Researcher: The target is a hemerythrin-like metal-binding protein from Magnetospirillum: MPFGGQAMVEIVWQKWFELGNFRIDSEHRVFLDLVMGLNRDFKAGLTPEKQARSLREILKYAEFHFLSEENMMIDIGYPDRQIHTEEHRKLLATLEASIRRLNAGEDILDEFLTFLYEWFCEHTVGVDYRLAQFIAARPG

The starting binder is a nanobody: QVQLQESGGGLVQAGGSLRLSCAASGSIAGVLFVTWYRQAPGKQREWVATMLKEEYIKYASSVEGRFTLSRDNAKNTVYLQMNSLKPEDTAVYYCNLFRSSKFYWGQGTQVTVSS

The two are predicted to dock like this:
């Protein structure tokens, strides 16, 4: 067994997550706050019932946030919409599969939280940053 | 446990260049992101630049176009090339890595830009 004091993932908002678009940045803060809350509850002793409620909230918020971004991309004729939307579909599928495994009692929550944070970091500075730059470069 | 040591700071005239290095005590191949921060006396720590997975690099607006972030995995070292330096760039520069679910910090290197 690896050492028990190794680690719980550190999930922390970073300055460089800020993309300069108020709506995107606000929705990202809410998403990460939900993930941080689950991580904190995990450290404190998470009941299966609380875990299920937290996971459902994260899934529903991700669905909302992705719809919000996809609507923006449609409204502005964003050229890379297909690639960006595919990343959203892949995450939602992974969230649903992971939640089913967690609800079935599999011990994967640490792995799941680590995956979510790393995905959030990559998605934010990758496709979301390019979207935010495209929006900012538009006249009006 | 990863230990970081910054180097390459010093005194330079305005308009000059410096290259900062951040040497890690172990492999950096698995590092999710590398960040440079700086802190001038009496000011809050300021984000300078971040590289995520060698694929994405983002700079603060105050340094974009003048600073370049890179890494050499064979040497387990991250670099910050600082060109067209200004007195406002005077600060202690800190390297920060996120690896294995933790943040690691160096002790900093002083950069002083004289007018």
């Amino acid at each position: 067994m690896p050492f028990g004091g190794q680690a719980m993932v550190e999930i922390v908002w970073q300055k460089w997550f800020e993309l300069g678009n108020f709506r995107i940045d606000s929705e990202h803060r809410v998403f990460l706050d939900l993930v941080m809350g689950l991580n904190r509850d995990f450290k404190a002793g998470l009941t299966p019932e609380k875990q299920a409620r937290s996971l459902r909230e994260i899934l529903k918020y991700a669905e909302f946030h992705f719809l919000s971004e996809e609507n923006m991309m449609i409204d502005i004729g964003y050229p890379d919409r297909q690639i960006h939307t595919e990343e959203h579909r892949k995450l939602l599928a992974t969230l649903e599969a992971s939640i089913r495994r967690l609800n079935a009692g599999e011990d994967i929550l640490d792995e799941f939280l680590t995956f979510l944070y790393e995905w959030f970091c990559e998605h934010t500075v990758g496709v979301d940053y390019r979207l935010a730059q495209f929006i900012a470069a538009r006249p009006g | 446990q990863v230990q970081l040591q910054e180097s390459g700071g010093g005194l330079v005239q305005a308009g000059g260049s410096l290259r900062l290095s951040c040497a890690a005590s172990g492999s950096i191949a698995g590092v999710l992101f590398v960040t440079w921060y700086r802190q001038a006396p009496g000011k809050q720590r300021e984000w300078v630049a971040t590289m995520l997975k060698e694929e994405y690099i983002k700079y603060a607006s105050s340094v974009e176009g003048r600073f370049t972030l890179s890494r050499d995995n064979a040497k387990n070292t991250v670099y910050l090339q600082m060109n067209s330096l200004k007195p406002e760039d005077t600060a202690v520069y800190y390297c920060n890595l996120f690896r294995s679910s933790k943040f690691y910090w160096g002790q900093g290197t002083q950069v002083t830009v004289s007018s």

How does it sit?

Modeller: The structures are computer-generated, and every binding effect is predicted from them rather than measured. Numbering runs sequentially along each chain, not by an antibody scheme.

Binder residues F33, W47 and T50 gather around target W16. In CDR2, L52 and Y56 rest on the target helix around V125, while K53 forms a salt bridge with target E122. In CDR3, S101 and F103 hydrogen-bond through their backbones to target E10.

Researcher: The first trial pairs F33L with K58V. F33 touches target W16 and C121; K58 hydrogen-bonds to the target backbone at W16 and E18. Does the binder become less sticky?

Modeller: Yes, it is predicted to be less sticky. No reliable pose emerges, so contacts cannot explain it, although valine's side chain cannot make lysine's hydrogen bonds.

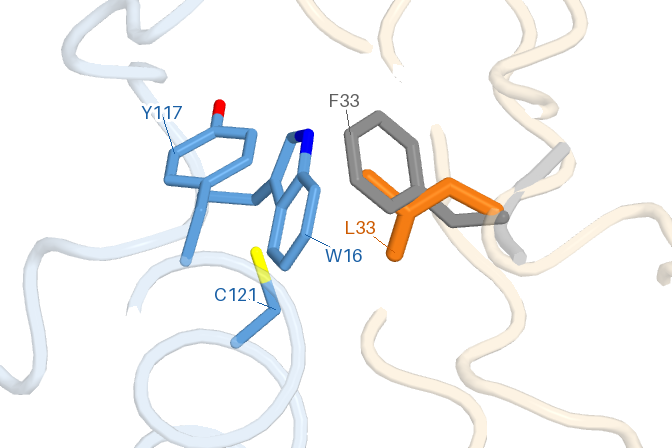
F33L laid onto the earlier pose, with the old side chain gray, the new orange, and target W16, Y117 and C121 blue. Throughout, dashed lines are the polar contacts of just the one model drawn; only those that persist from model to model count as bonds in the text.

Researcher: Binder K102 only grazes target E10. Does K102Y help, hurt or do neither?

Modeller: It hurts predicted binding. Tyrosine meets target M8, and other contacts appear near the target's N-terminus. Losing a positive charge near E10 may outweigh them.

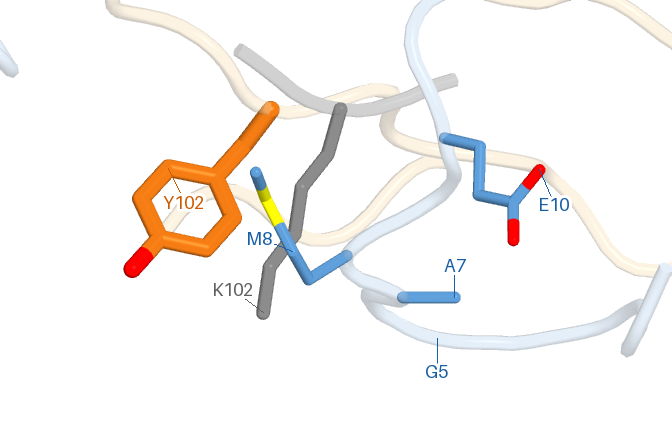
K102Y with target G5, A7, M8 and E10.

Researcher: Binder F103 lies against target E10, V12 and Q14. How would you classify F103H for affinity?

Modeller: Neutral, as modelled. Histidine keeps only the E10 packing and backbone hydrogen bond, suggesting the other contacts are dispensable. The starting design remains the current lead.

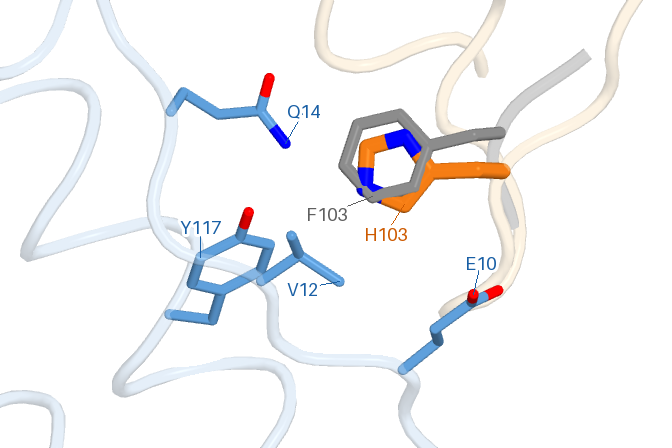
F103H with target E10, V12, Q14 and Y117.

Researcher: What does K58R do to the interaction, given lysine's bonds to the target backbone?

Modeller: It tightens the predicted interaction and is carried forward. Arginine keeps both bonds and reaches target Y129, probably because its broad guanidinium group can donate hydrogen bonds while resting against a ring.

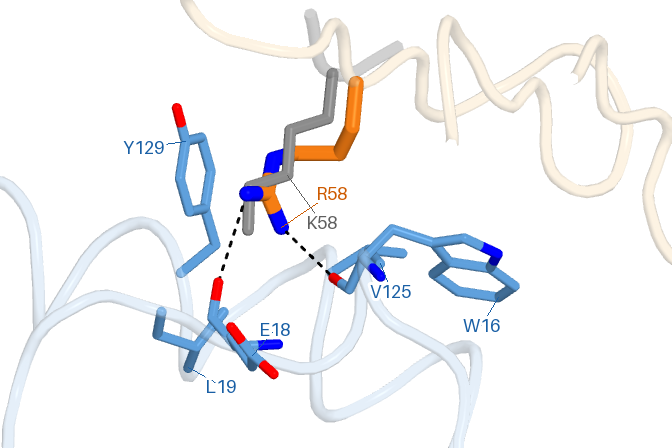
K58R with target W16, E18 and Y129.

Researcher: Binder L52 nestles among target W16, C121, E122 and V125. Is L52G less sticky?

Modeller: Yes, by prediction. Glycine holds no steady contact and the pose shifts, suggesting that leucine's nonpolar bulk helps seat CDR2.

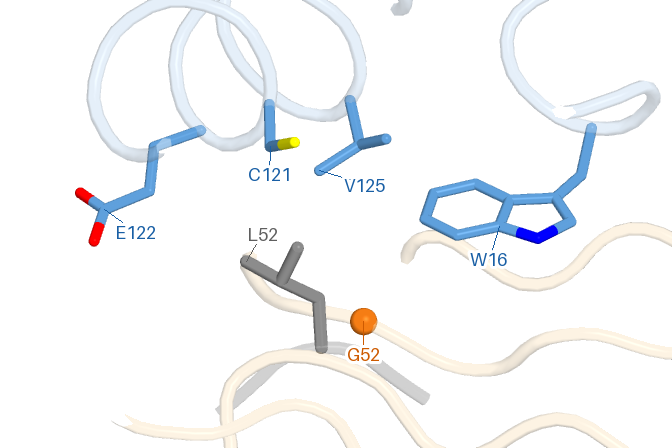
L52G with target W16, C121, E122 and V125.

Researcher: Rate F33M, which replaces the ring touching target W16 and C121.

Modeller: Predicted neutral, so F33 stays. Methionine keeps W16 and trades C121 for target Y117. A flexible hydrophobic chain apparently can stand in for the ring.

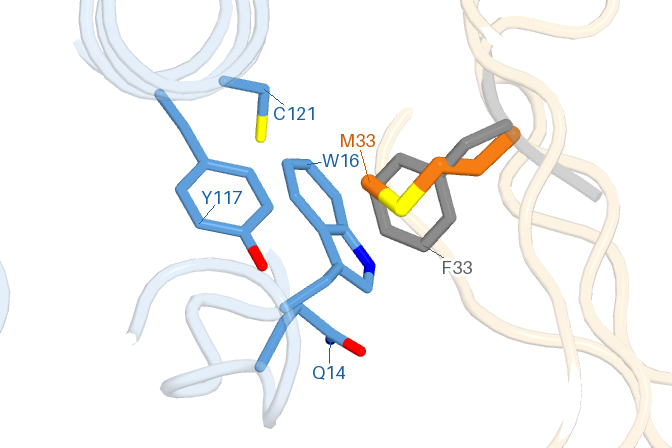
F33M with target W16, Y117 and C121.

Researcher: Binder T50 hydrogen-bonds to target W16, which L52 also touches. Classify T50E with L52I.

Modeller: Strongly affinity-reducing in the prediction, with no dependable pose. Burying a charge beside tryptophan could be costly, as could isoleucine's different branching, but neither swap is isolated.

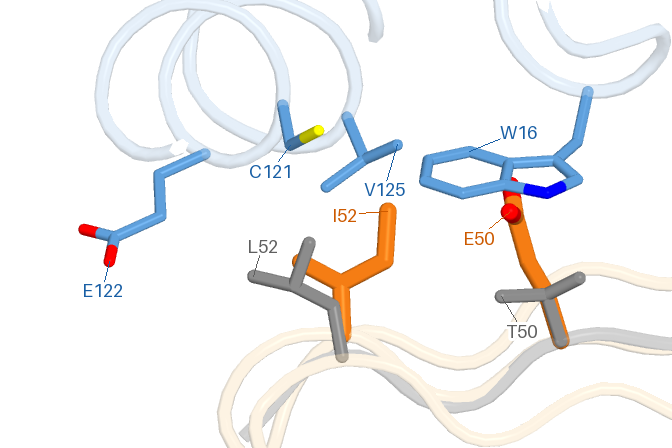
T50E and L52I laid onto the earlier pose, with target W16, C121, E122 and V125.

Researcher: Binder F98 contacts target E10 and Y117. What does F98Y do?

Modeller: It tightens the modelled interaction and joins K58R in the current lead. The ring stays against Y117 while the added hydroxyl bonds to E10's backbone, plausibly linking two parts of the site.

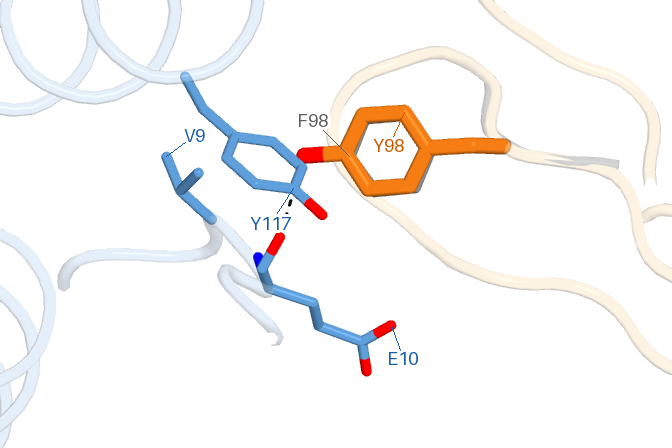
F98Y with target V9, E10 and Y117.

Researcher: L52W enlarges the residue between target W16 and the V125 helix. Does stickiness fall?

Modeller: Yes, predicted stickiness falls. Tryptophan keeps the helix contacts but loses W16, and binder Y98 loses its bond to target E10. The ring may be too bulky to seat well.

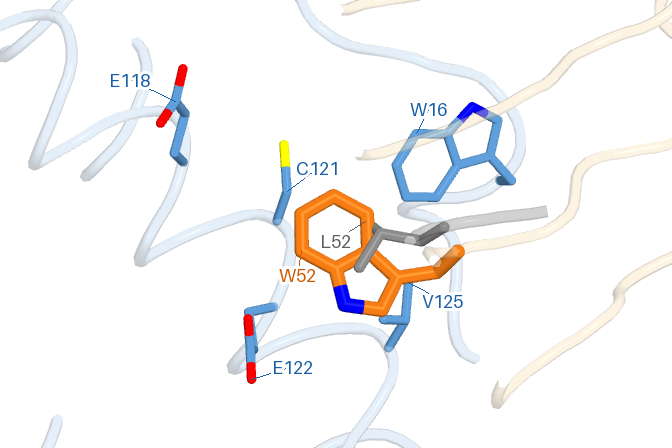
L52W with target W16, C121, E122 and V125.

Researcher: Binder L32 leans on target E118 and C121. Is L32G helpful, harmful or neutral?

Modeller: Harmful to computed binding. Those contacts vanish, the pose moves, and binder Y98 bonds to target E118 instead of E10. Leucine probably braces CDR1 against the helix.

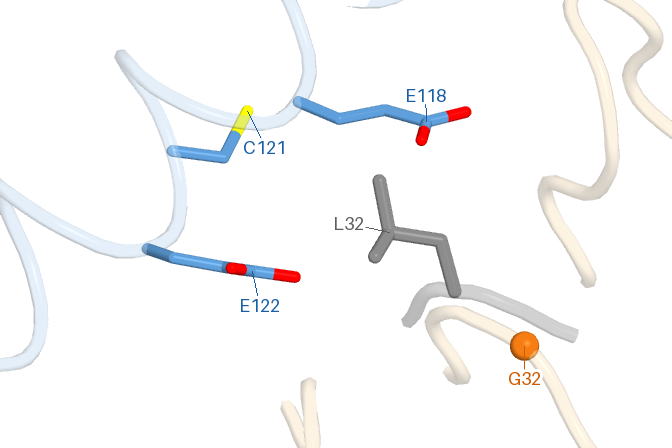
L32G with target E118, C121 and E122.

Researcher: Classify L52P, again replacing the leucine against target W16, C121, E122 and V125.

Modeller: It sharply reduces predicted affinity. Proline retains only V125, and the binder repositions. Besides covering less surface, proline restricts the backbone and may distort CDR2.

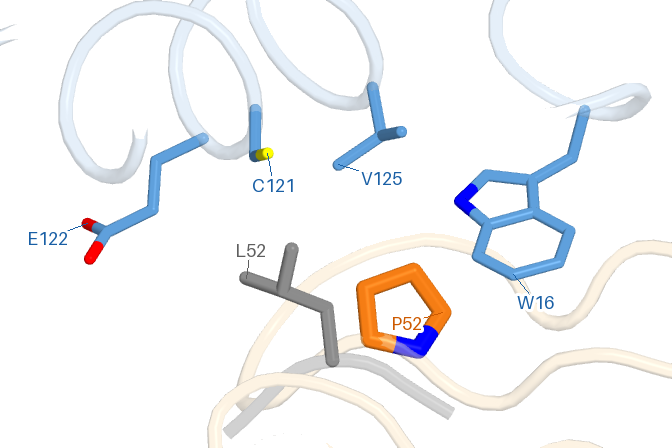
L52P with target W16, C121, E122 and V125.

Researcher: What does F103Y do, adding a hydroxyl to the ring on target E10, V12 and Q14?

Modeller: Nothing notable; the predicted interaction holds, and F103 stays. Tyrosine hydrogen-bonds to target Q14 and Y117, but leaves V12, while binder Y98 switches its bond from target E10 to E118. Gains and losses may cancel.

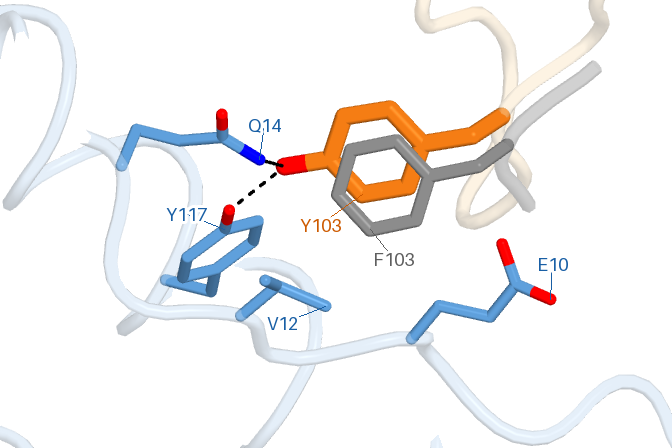
F103Y with target E10, V12, Q14 and Y117.

Researcher: Binder T35 just brushes target W16, and K53 pairs with target E122. Is T35V with K53H less sticky?

Modeller: Yes, as modelled. Valine presses on W16, and histidine hydrogen-bonds to E122 without the salt bridge. Binder T50 and Y98 also lose their bonds to target W16 and E10, respectively. Lost charge or crowding could each contribute.

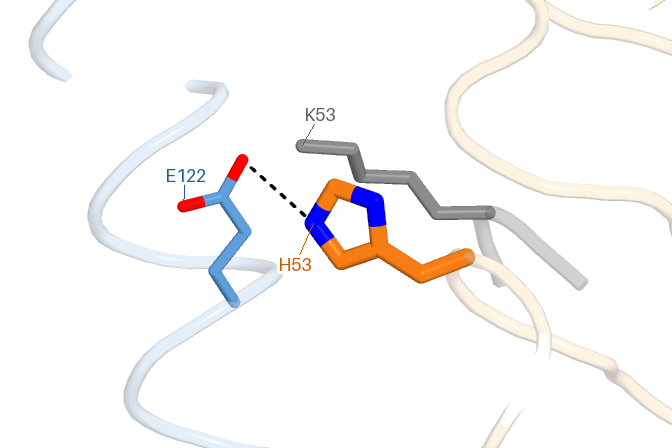
K53H with target E122.

Researcher: Rate T35I with L52Y, changing that lightly touching threonine and the leucine between target W16 and the helix.

Modeller: The pair hurts predicted binding. Isoleucine reaches W16; tyrosine bonds to target E122 but gives up W16 and C121. Both add bulk where space may be limited.

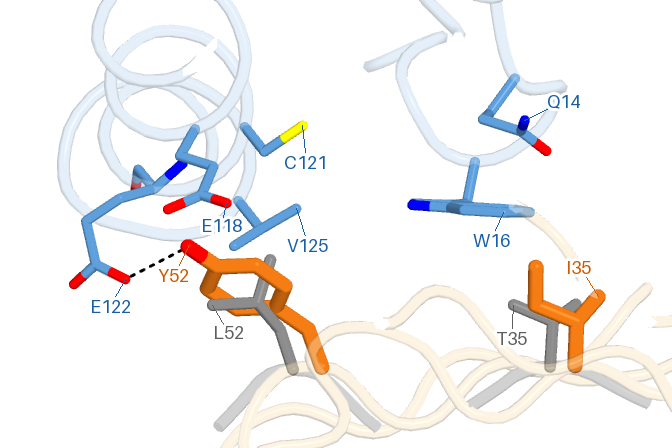
T35I and L52Y with target W16, C121, E122 and V125.

Researcher: Binder S101 touches target V9, hydrogen-bonds to T114 and pairs backbones with E10. How does S101E classify?

Modeller: Neutral for predicted affinity, and it is not kept. Glutamate preserves those contacts and adds packing against T114, but repulsion from nearby target D110 may offset that.

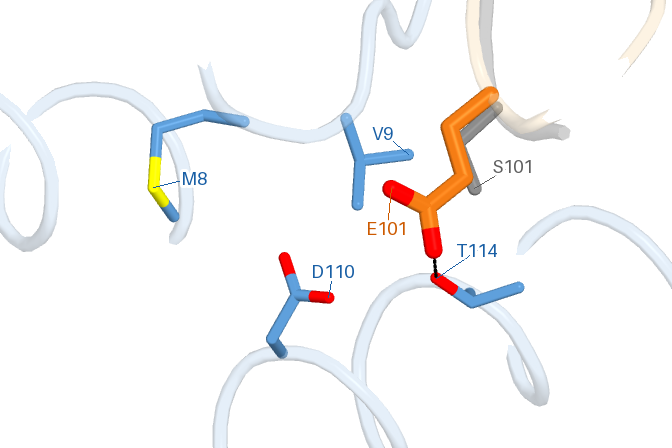
S101E with target V9, D110 and T114.

Researcher: Binder R58 bonds to target W16's backbone and rests on Y129; S101 sits by target V9 and T114. What do R58P and S101L do together?

Modeller: They greatly loosen the predicted interaction, and the pose changes. Leucine gains target I11 and Y117 but cannot hydrogen-bond to T114. Proline touches W16 but loses the backbone bond and Y129. That loss is a plausible cause, though the swaps cannot be separated.

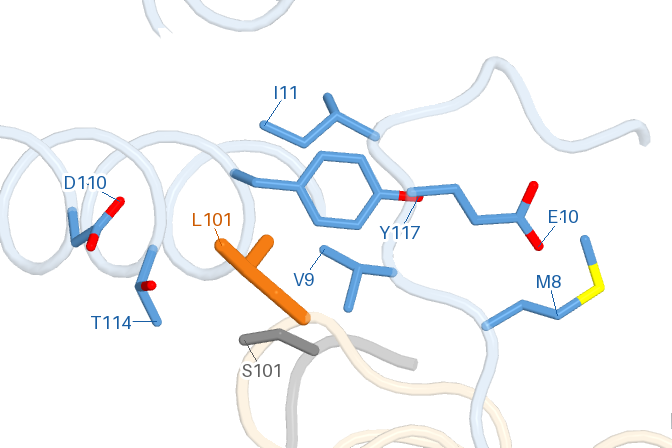
S101L with target V9, I11, T114 and Y117.

Researcher: Binder T35 skims target W16, and K102 now contacts target M8 and E10. Does T35G with K102R make it less sticky?

Modeller: No, it is predicted to be stickier, and both enter the current lead. Glycine has no stable target contact, while arginine touches target Q6 and E10. More room near W16 or a longer positive side chain might help; the contacts don't settle it.

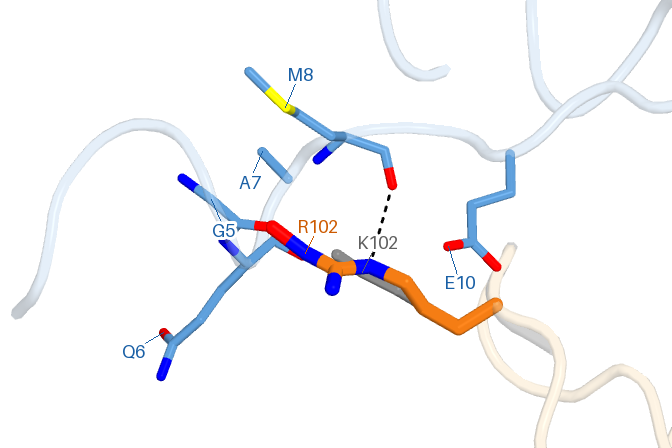
K102R with target Q6, M8 and E10.

Researcher: Binder S101 still engages target V9, E10 and T114, and F103 covers target E10, V12 and Q14. Rate S101N with F103Q.

Modeller: The pair helps predicted binding and is kept. Asparagine preserves serine's bonds and adds packing against T114. Glutamine exchanges ring packing for a hydrogen bond to Q14, and both backbone bonds to E10 survive. Neutral amides may suit this polar edge, though neither earns the credit alone.

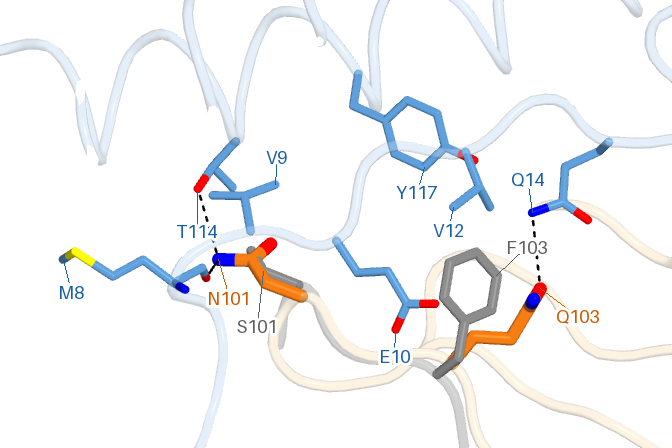
S101N and F103Q with target V9, E10, Q14 and T114.

Researcher: Which design comes out best overall?

Modeller: The one carrying T35G, K58R, F98Y, S101N, K102R and F103Q: QVQLQESGGGLVQAGGSLRLSCAASGSIAGVLFVGWYRQAPGKQREWVATMLKEEYIRYASSVEGRFTLSRDNAKNTVYLQMNSLKPEDTAVYYCNLYRSNRQYWGQGTQVTVSS

It is predicted to bind far better than the start, with a confidently modelled interface.

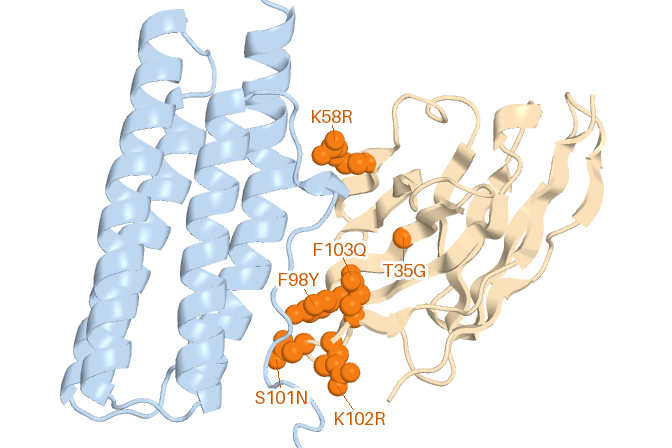
The final complex, target pale blue and binder pale orange, with side chains that differ from the start as orange spheres.

Researcher: What does this target want from a binder?

Modeller: The predictions favor surrounding target W16 with binder W47, T50 and phenylalanine or methionine at 33. Along the target helix, they favor keeping binder L32 and L52, alongside Y56 and a K53 that pairs with target E118 and E122.

The clearest individual gains, binder R58 and Y98, each combine a hydrogen bond to the target backbone with packing against a target tyrosine. In CDR3, the predictions favor preserving the backbone bonds to target E10, with a positive residue at 102 between amides at 101 and 103. Those amides are supported only as a pair, as are G35 and R102.

They disfavor stripping the side chain from binder 32 or 52, putting proline or a large ring at 52, and placing tyrosine at 102. Paired swaps also caution against glutamate at 50, more bulk at 35, and losing the charge at 53 or the hydrogen-bond donor at 58. Extra contacts alone do not ensure better predicted binding.